# Side-chain replacements in a nanobody designed against a Devosia protein

The target was a gene transfer agent family protein from Devosia.

Target sequence: MHNAFFGDRERDFSLTPHLIPELEKLTGKEIAAIIEGTRRMGYAEMVHAVRLGLIGAGAHPQEAAELVQTYVEAHPLGELHLLALNILTDLWTGTSEGVTDEVAA

Starting nanobody, numbered sequentially along the chain: QVQLQESGGGLVQPGGSLRLSCAASGRIPRNNIRSWFRQAPGKEREFVAVAFSGNIFTFYADSVQGRFTVSRDDAKNTVYLQMNSLKPEDTAVYYCAISESPSIRRGSAYWGQGTQVTVSS

Predicted starting complex, target first:
């Protein structure tokens, strides 16, 4: 799960593995190509990853679509890019909430 | 609190290679980003490379693209910078940094003390 200020408040993003088939359908690409496309600032890849990230964190599909549409009209593509990179990084590495704190003795 | 320890700097001929390492210890942020920066005498510190968790995404300054490779070993909390085809203009103190993922556009960054890289005949 990733948290970022998005629109008018902080929002959660969680592109869960069960949404991978939907992401692949929406982009017409396999997950590896979606990851590479996002690296290259592929617009469809970035938009769908962010929108499905909102849906996966509990947003209603229509609300998620409207939030993303408003966001891309008001913000530089570089901000969308960074957000998509973080969402896909969480998907790729899996959930690390329970094991992420490395405590030096 | 995070402590960073760079190593691997030194003197190398033009065209040579070096591998820098940066080990992190302490309370390492869950969603961290590992970066390399460098600072030549009389210049501002500049971005070199960044790696996201799991090496899924890496990015480079244009000046080092194709010559430098950043990678992470998350099990060892260590980031590496493989520097090939070194040029005199790569001469600088190289710093590693660790920062939290930008969730609110304000991130904490912790810096190492730096390691000197000198490219000279």
């Amino acid at each position: 799960m990733h948290n970022a200020f998005f629109g008018d408040r902080e929002r959660d993003f969680s592109l869960t593995p069960h949404l991978i088939p939907e992401l692949e359908k929406l982009t017409g690409k396999e997950i590896a190509a979606i990851i590479e496309g996002t690296r290259r600032m592929g617009y469809a890849e970035m938009v769908h990853a962010v929108r499905l990230g909102l849906i996966g964190a509990g947003a209603h599909p229509q609300e998620a679509a409207e939030l993303v549409q408003t966001y891309v009209e008001a913000h530089p593509l570089g901000e969308l890019h960074l957000l998509a990179l973080n969402i896909l990084t969480d998907l790729w590495t899996g959930t690390s909430e329970g094991v992420t704190d490395e405590v030096a003795a | 609190q995070v402590q960073l320890q760079e190593s691997g700097g030194g003197l190398v001929q033009p065209g040579g290679s070096l591998r820098l390492s940066c080990a992190a210890s302490g309370r390492i942020p869950r969603n961290n980003i590992r970066s390399w920066f460098r600072q030549a005498p009389g210049k501002e510190r500049e971005f070199v490379a960044v790696a996201f968790s799991g090496n899924i995404f890496t990015f480079y300054a244009d000046s080092v693209q194709g010559r430098f490779t950043v990678s992470r070993d998350d099990a060892k909390n260590t980031v590496y910078l493989q520097m090939n085809s070194l040029k005199p203009e790569d001469t600088a103190v190289y710093y590693c940094a660790i920062s939290e993922s930008p969730s609110i556009r304000r991130g904490s960054a912790y810096w190492g003390q730096g390691t000197q890289v000198t490219v000279s005949s």

All structures and binding changes described here are computational predictions, not observations.

Step 1. Following Pro29Ser, predicted binding to the target was reduced. Binder Pro29, in CDR1, had no stable target contact, yet the variant could not be placed with confidence. Proline restricts the backbone and may have helped shape the loop. The starting design remained the reference, the best design so far.

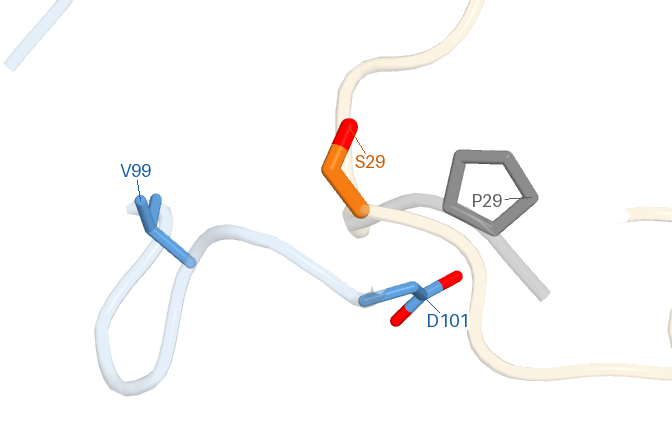
Pro29Ser near target Val99 and Asp101, with the old side chain gray, the new one orange and target residues blue. The close-ups each come from a single predicted structure, whose polar contacts are dashed; some don't hold up in repeat predictions, and the text doesn't count them.

Step 2. The binder received Asn32Gln/Ser53Arg, and the predicted outcome was an improvement. In CDR2, Ser53 had only grazed target Thr89 and Thr93. The longer, positively charged arginine packed against Thr89, formed a salt bridge with target Asp90 and hydrogen-bonded to Thr93. CDR1 position 32 had no stable contact before or after. The pose shifted, adding a backbone hydrogen bond between binder Gly26 and target Val103. Arg53 offered the likeliest explanation, although it was not tested alone. This variant became the reference.

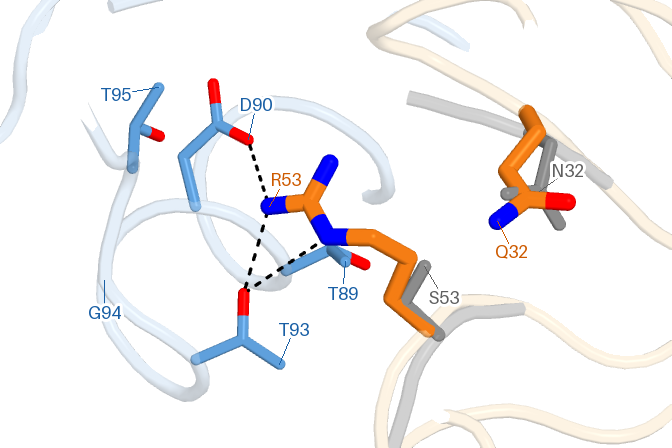
Asn32Gln/Ser53Arg with target Thr89, Asp90, Thr93, Gly94 and Thr95.

Step 3. Under Ser101Gly, the computed affinity barely moved. This CDR3 position gave up a marginal contact with target Leu82. Binder Ile28 and Arg53 gained hydrogen bonds to target Thr100 and Gly94, respectively, while the bond from binder Gly26 was lost, so the changes may have offset one another. The reference was kept.

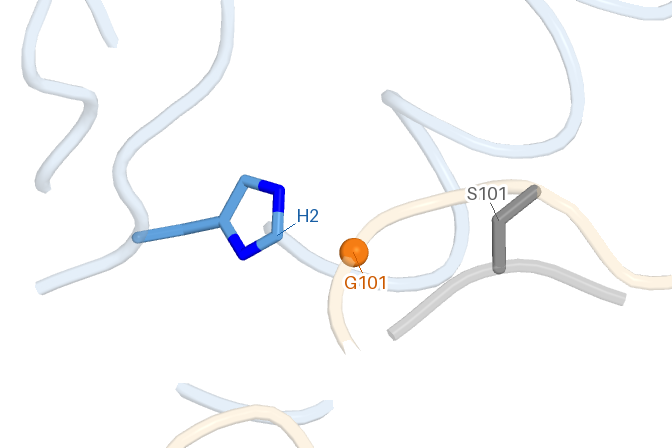
Ser101Gly near target His2, with the old binder laid onto the new pose.

Step 4. Relative to the reference, Ile28Tyr/Phe52Val seemed in the model to strongly disfavor complex formation. Binder Ile28 (CDR1) had rested on target Val103, and Phe52 (CDR2) on the helical target residues Leu82 and Leu85. No reliable pose remained. Valine may have been too small to cover the leucines, or tyrosine too bulky for its site. Both were discarded.

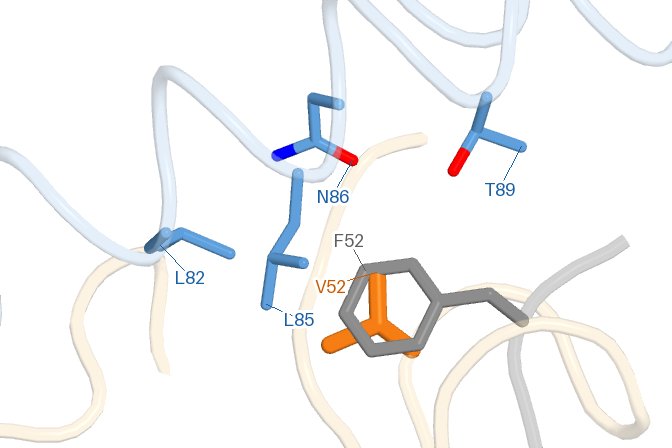
Phe52Val with target Leu82, Leu85, Asn86 and Thr89.

Step 5. The Pro102Gly/Ala109Leu variant was predicted to bind more tightly than the reference. In CDR3, Pro102 had packed against target Leu82, whereas Gly102 hydrogen-bonded through its backbone to target Asn86. Glycine adds flexibility and the amide hydrogen that proline lacks, either of which could have allowed this bond. CDR3 position 109 made no lasting contact in either form, and the bond between binder Gly26 and target Val103 was lost. The pair was carried forward, with its separate effects unresolved.

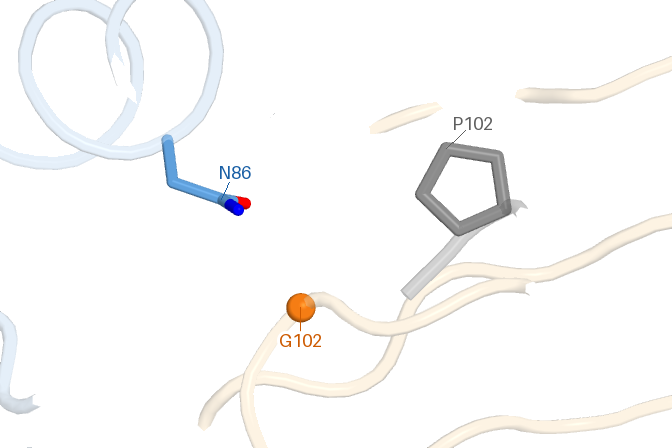
Pro102Gly with target Asn86, the old binder laid onto the new pose.

Step 6. Gly107Glu likely made the nanobody a tighter binder, according to the prediction. Neither residue at this CDR3 position held a target contact, but nearby binder Ile104 now packed against target Leu82. The effect was probably indirect, perhaps through a loop shape that presented Ile104 better. This variant became the reference.

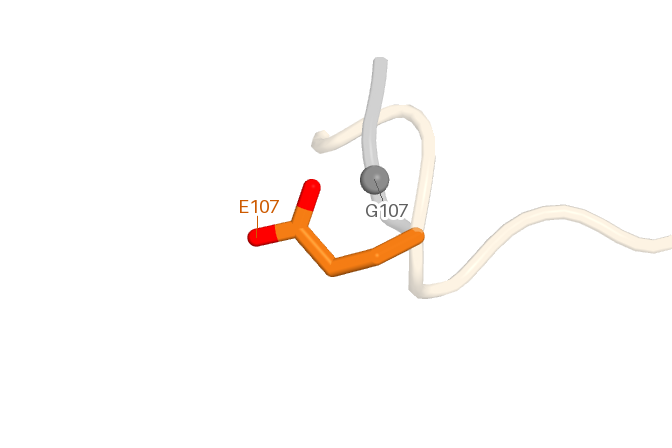
Gly107Glu, with no target residue close enough to be drawn.

Step 7. Following Asn31Leu/Phe52Leu/Phe57Asn, predicted binding was greatly reduced. Binder Phe57 (CDR2) had lain against target Ile35, Arg39, Leu85 and Leu88, and Phe52 against Leu82 and Leu85. Binder Asn31 (CDR1) had brushed target Met1, His2, Asp90 and Glu97. The variant had no dependable pose. Removing two aromatic rings from a largely hydrophobic surface, one in favor of a small polar amide, was a plausible cause. None of the three was retained.

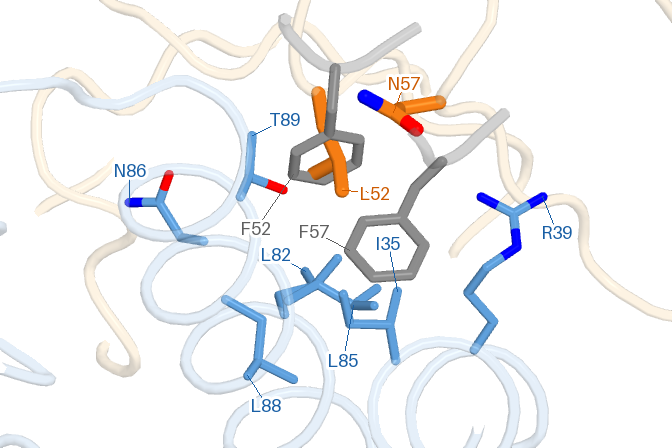
Phe52Leu and Phe57Asn with target Ile35, Arg39, Leu82, Leu85 and Leu88 among the residues drawn.

Step 8. The binder received Pro29Lys/Arg53Tyr/Phe57Trp, and the computed outcome was a steep decline. Binder Pro29 had lightly touched target Asp101, but the other two positions were well engaged. Tyrosine could not reproduce the salt bridge from Arg53 to target Asp90, and tryptophan may have been too large for the Phe57 site. With no confident placement, the causes could not be separated. The reference stood.

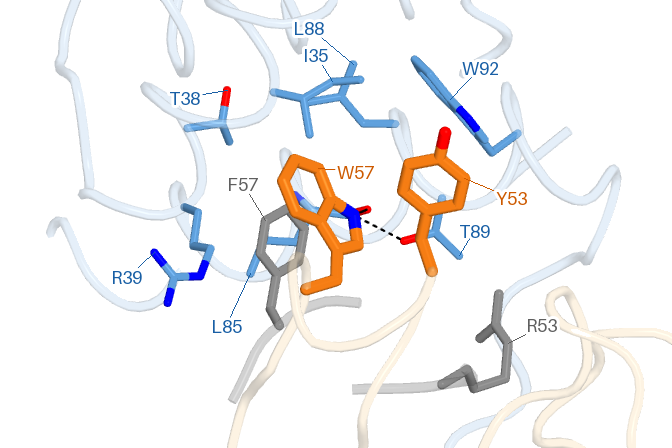
Arg53Tyr and Phe57Trp with target Ile35, Arg39, Leu85, Leu88, Thr89 and Trp92 among the residues drawn.

Step 9. Under Pro29Ser, now applied to the current reference, the predicted affinity fell sharply. As in step 1, the binder could not be reliably positioned. The faint contact of Pro29 with target Asp101 did not account for so large an effect, which suggested a role in loop shape in this sequence. The replacement was not adopted.

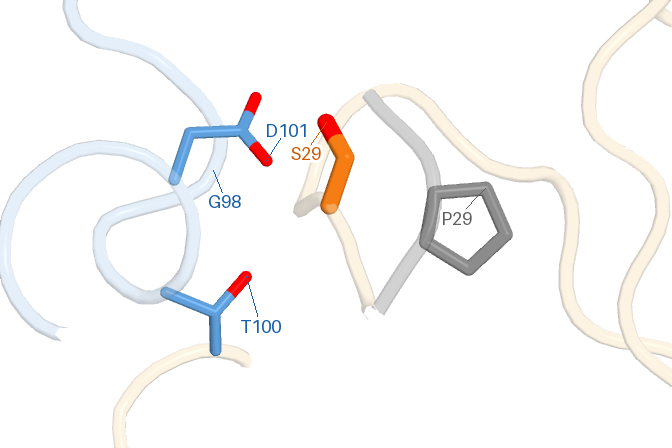
Pro29Ser near target Gly98, Thr100 and Asp101, with the variant laid onto the earlier design's pose.

Step 10. Relative to the reference, Asn31His/Phe52Leu appeared in the model to heavily disfavor the complex. No trustworthy pose emerged. Leucine preserved hydrophobicity at binder position 52 but lacked the flat ring that had covered target Leu82 and Leu85. All three variants lacking Phe52 had fared much worse, although each carried other replacements, here a larger residue at the lightly engaged position 31. The reference was unchanged.

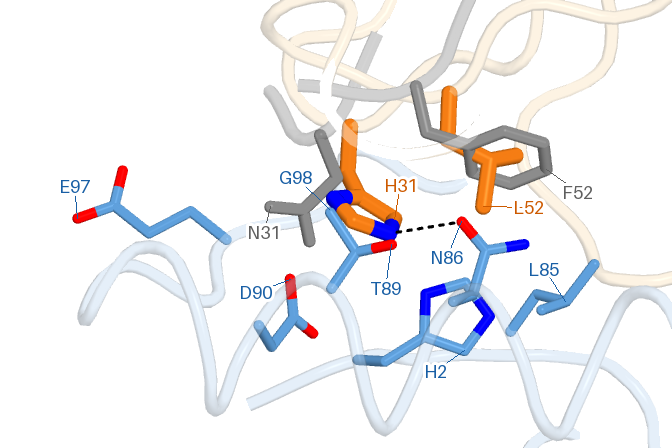
Asn31His/Phe52Leu with target His2, Leu85, Asn86, Thr89, Asp90, Glu97 and Gly98.

Step 11. The Ile33Phe/Gly54Pro/Phe57Leu variant was predicted to bind far less tightly than the reference. Binder Ile33 (CDR1) had skimmed target Leu82 and Asn86, and Gly54 (CDR2) had skimmed target Thr93. The new pose was uncertain. Added bulk at position 33, a constrained backbone beside Arg53, or loss of the Phe57 ring could each have been responsible. The variant was dropped.

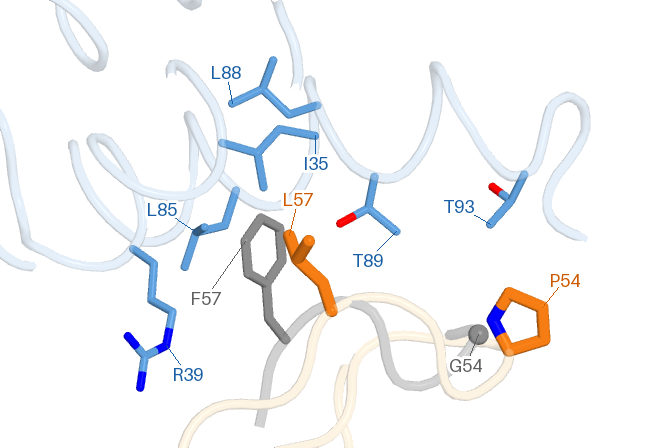
Gly54Pro and Phe57Leu with target Ile35, Arg39, Leu85, Leu88, Thr89 and Thr93.

Step 12. Arg30Ile/Phe57Trp likely made the nanobody a much looser binder in the model, and left it without a credible pose. Binder Arg30 (CDR1) had packed against target Asp101, and isoleucine removed a positive charge from beside this acidic loop. Asparagine, leucine and tryptophan at position 57 had all accompanied large losses, consistent with a site that suited phenylalanine, though none was tested alone. The reference was kept.

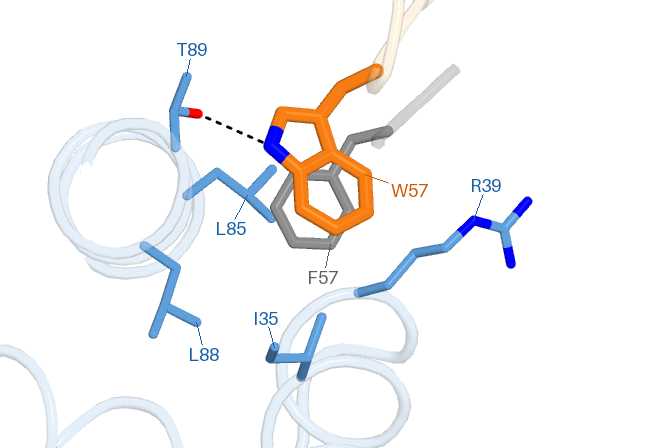
Phe57Trp with target Ile35, Arg39, Leu85, Leu88 and Thr89.

Step 13. Following Thr58Lys/Gly102Trp, modelled binding was reduced. Binder position 58 (CDR2) remained in slight contact with target Arg39, so lysine brought like charges close together. Binder Trp102 lost the backbone hydrogen bond to target Asn86 and only grazed His2, Asn3, Leu82 and Asn86. Its bulk may have displaced the backbone without supplying useful packing. Neither replacement was kept.

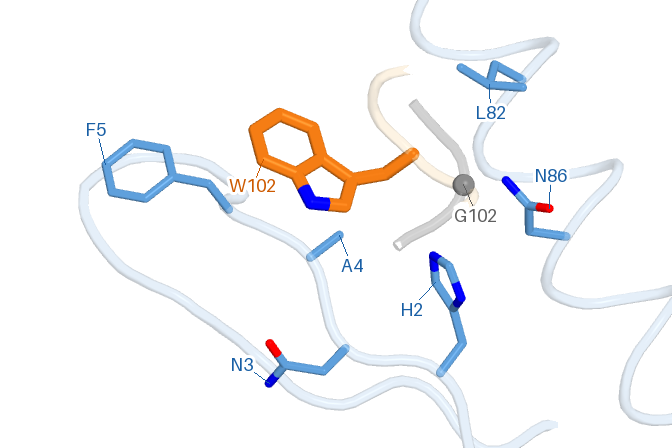
Gly102Trp with target His2, Asn3, Ala4, Phe5, Leu82 and Asn86, the old binder laid onto the new pose.

Step 14. The binder again received Ser101Gly, and the predicted outcome was essentially no change. Serine had lightly touched target His2 and Asn3, and glycine touched only His2. As in step 3, the hydroxyl group appeared dispensable. The reference stood.

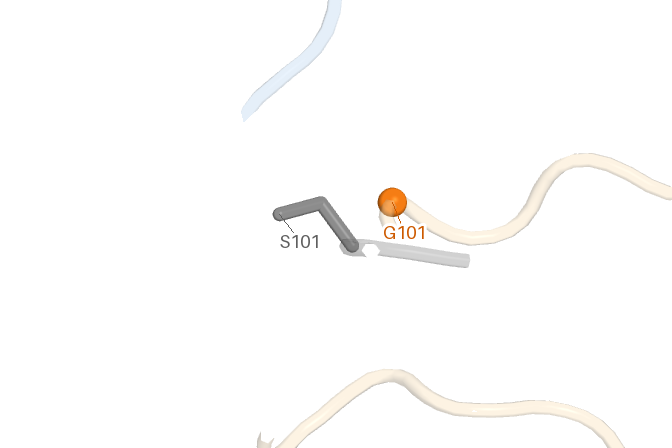
Ser101Gly, with no target residue near enough to be shown.

Step 15. Under Pro29Ser/Ser101Gly/Ser108Asp, the computed affinity moved upward. The replaced residues did little directly: Ser29 grazed target Glu97 and Gly98 instead of Asp101, Gly101 grazed target His2, and CDR3 position 108 remained without stable contact. The pose shifted, however. Binder Arg30 gained a hydrogen bond to target His2 and a salt bridge with Asp90, and binder Gln32 hydrogen-bonded to target Asn86. On the same reference, Pro29Ser alone had been strongly unfavorable and Ser101Gly neutral, so the gain evidently depended on Asp108 or on the combination. All three were carried forward.

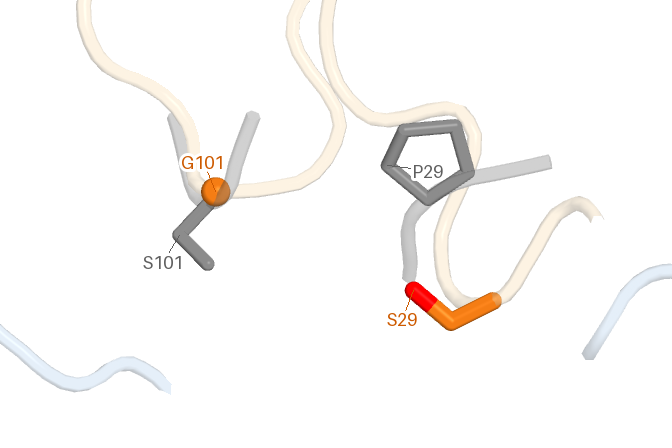
Pro29Ser and Ser101Gly, with the old binder laid onto the new pose and no target residue close enough to be drawn.

Step 16. Relative to the reference, Ile56Gln/Ile104Phe was predicted to strongly disfavor complex formation. Binder Ile56 (CDR2) had packed against target Ile35, Thr89 and Trp92, and Ile104 against target Leu82. No confident placement was obtained. Glutamine probably suited the mostly nonpolar site poorly, and the ring at position 104 may also have fitted badly. Both were discarded.

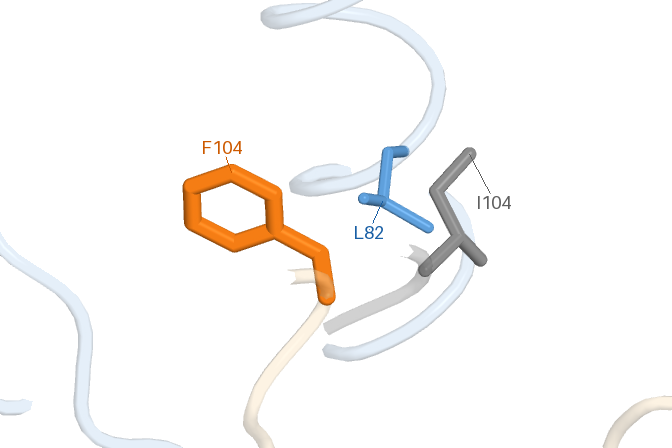
Ile104Phe with target Leu82, the variant laid onto the earlier design's pose.

Step 17. The Gly101Thr/Ile104Leu variant was expected to bind about as tightly as the reference. Binder Thr101 retained the slight contact with target His2, and Leu104 packed against target Leu82 as isoleucine had. Either aliphatic side chain thus seemed adequate there. The reference was kept.

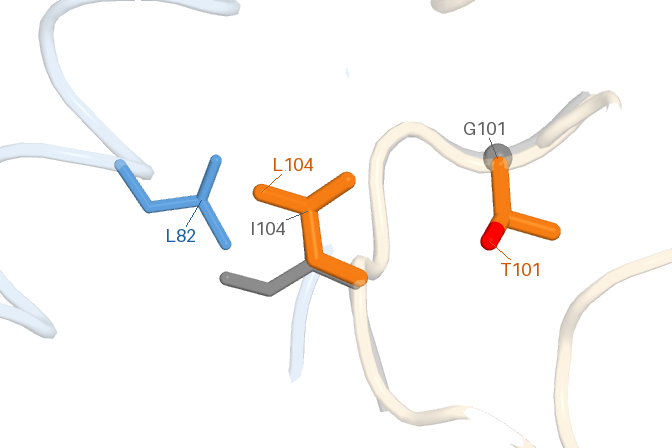
Gly101Thr/Ile104Leu with target Leu82.

The best design was that of step 15, carrying Pro29Ser/Asn32Gln/Ser53Arg/Ser101Gly/Pro102Gly/Gly107Glu/Ser108Asp/Ala109Leu. It had a confidently modelled interface and was predicted to bind far better than the starting design.

Final sequence: QVQLQESGGGLVQPGGSLRLSCAASGRISRNQIRSWFRQAPGKEREFVAVAFRGNIFTFYADSVQGRFTVSRDDAKNTVYLQMNSLKPEDTAVYYCAISEGGSIRREDLYWGQGTQVTVSS

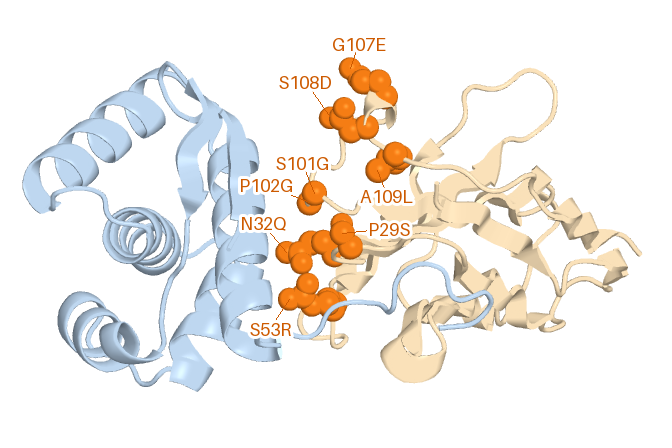
The final complex, with the target pale blue, the binder pale orange and side chains that differ from the start as orange spheres.

The predictions favored a hydrophobic CDR2 core laid across the target's helices. Binder Phe52 covered target Leu82, Leu85 and Thr89; Ile56 covered Ile35, Thr89 and Trp92; Phe57 covered Ile35, Arg39, Leu85 and Leu88; and Phe59, never varied, covered Arg39, His81 and Leu85. Isoleucine or leucine at binder position 104 added packing on target Leu82, and framework Ser25 rested on target Val103.

Beside this core, the predictions favored positive charge and hydrogen bonding around target Asp90 and Asn86. Binder Arg30 and Arg53 both paired with Asp90, the former also bonding to target His2 and the latter to Thr93 and Gly94. Binder Gln32 bonded to Asn86 and Asp90, and the Gly102 backbone to Asn86. Binder position 101 tolerated serine, glycine or threonine, while Glu107 appeared to help indirectly.

The changes to avoid, by these predictions, were resizing Phe52 or Phe57, making position 56 polar, removing either arginine and adding bulk at position 102, although each was tested only alongside other replacements. Serine at binder position 29 was disfavored alone and was favored only together with Gly101 and Asp108.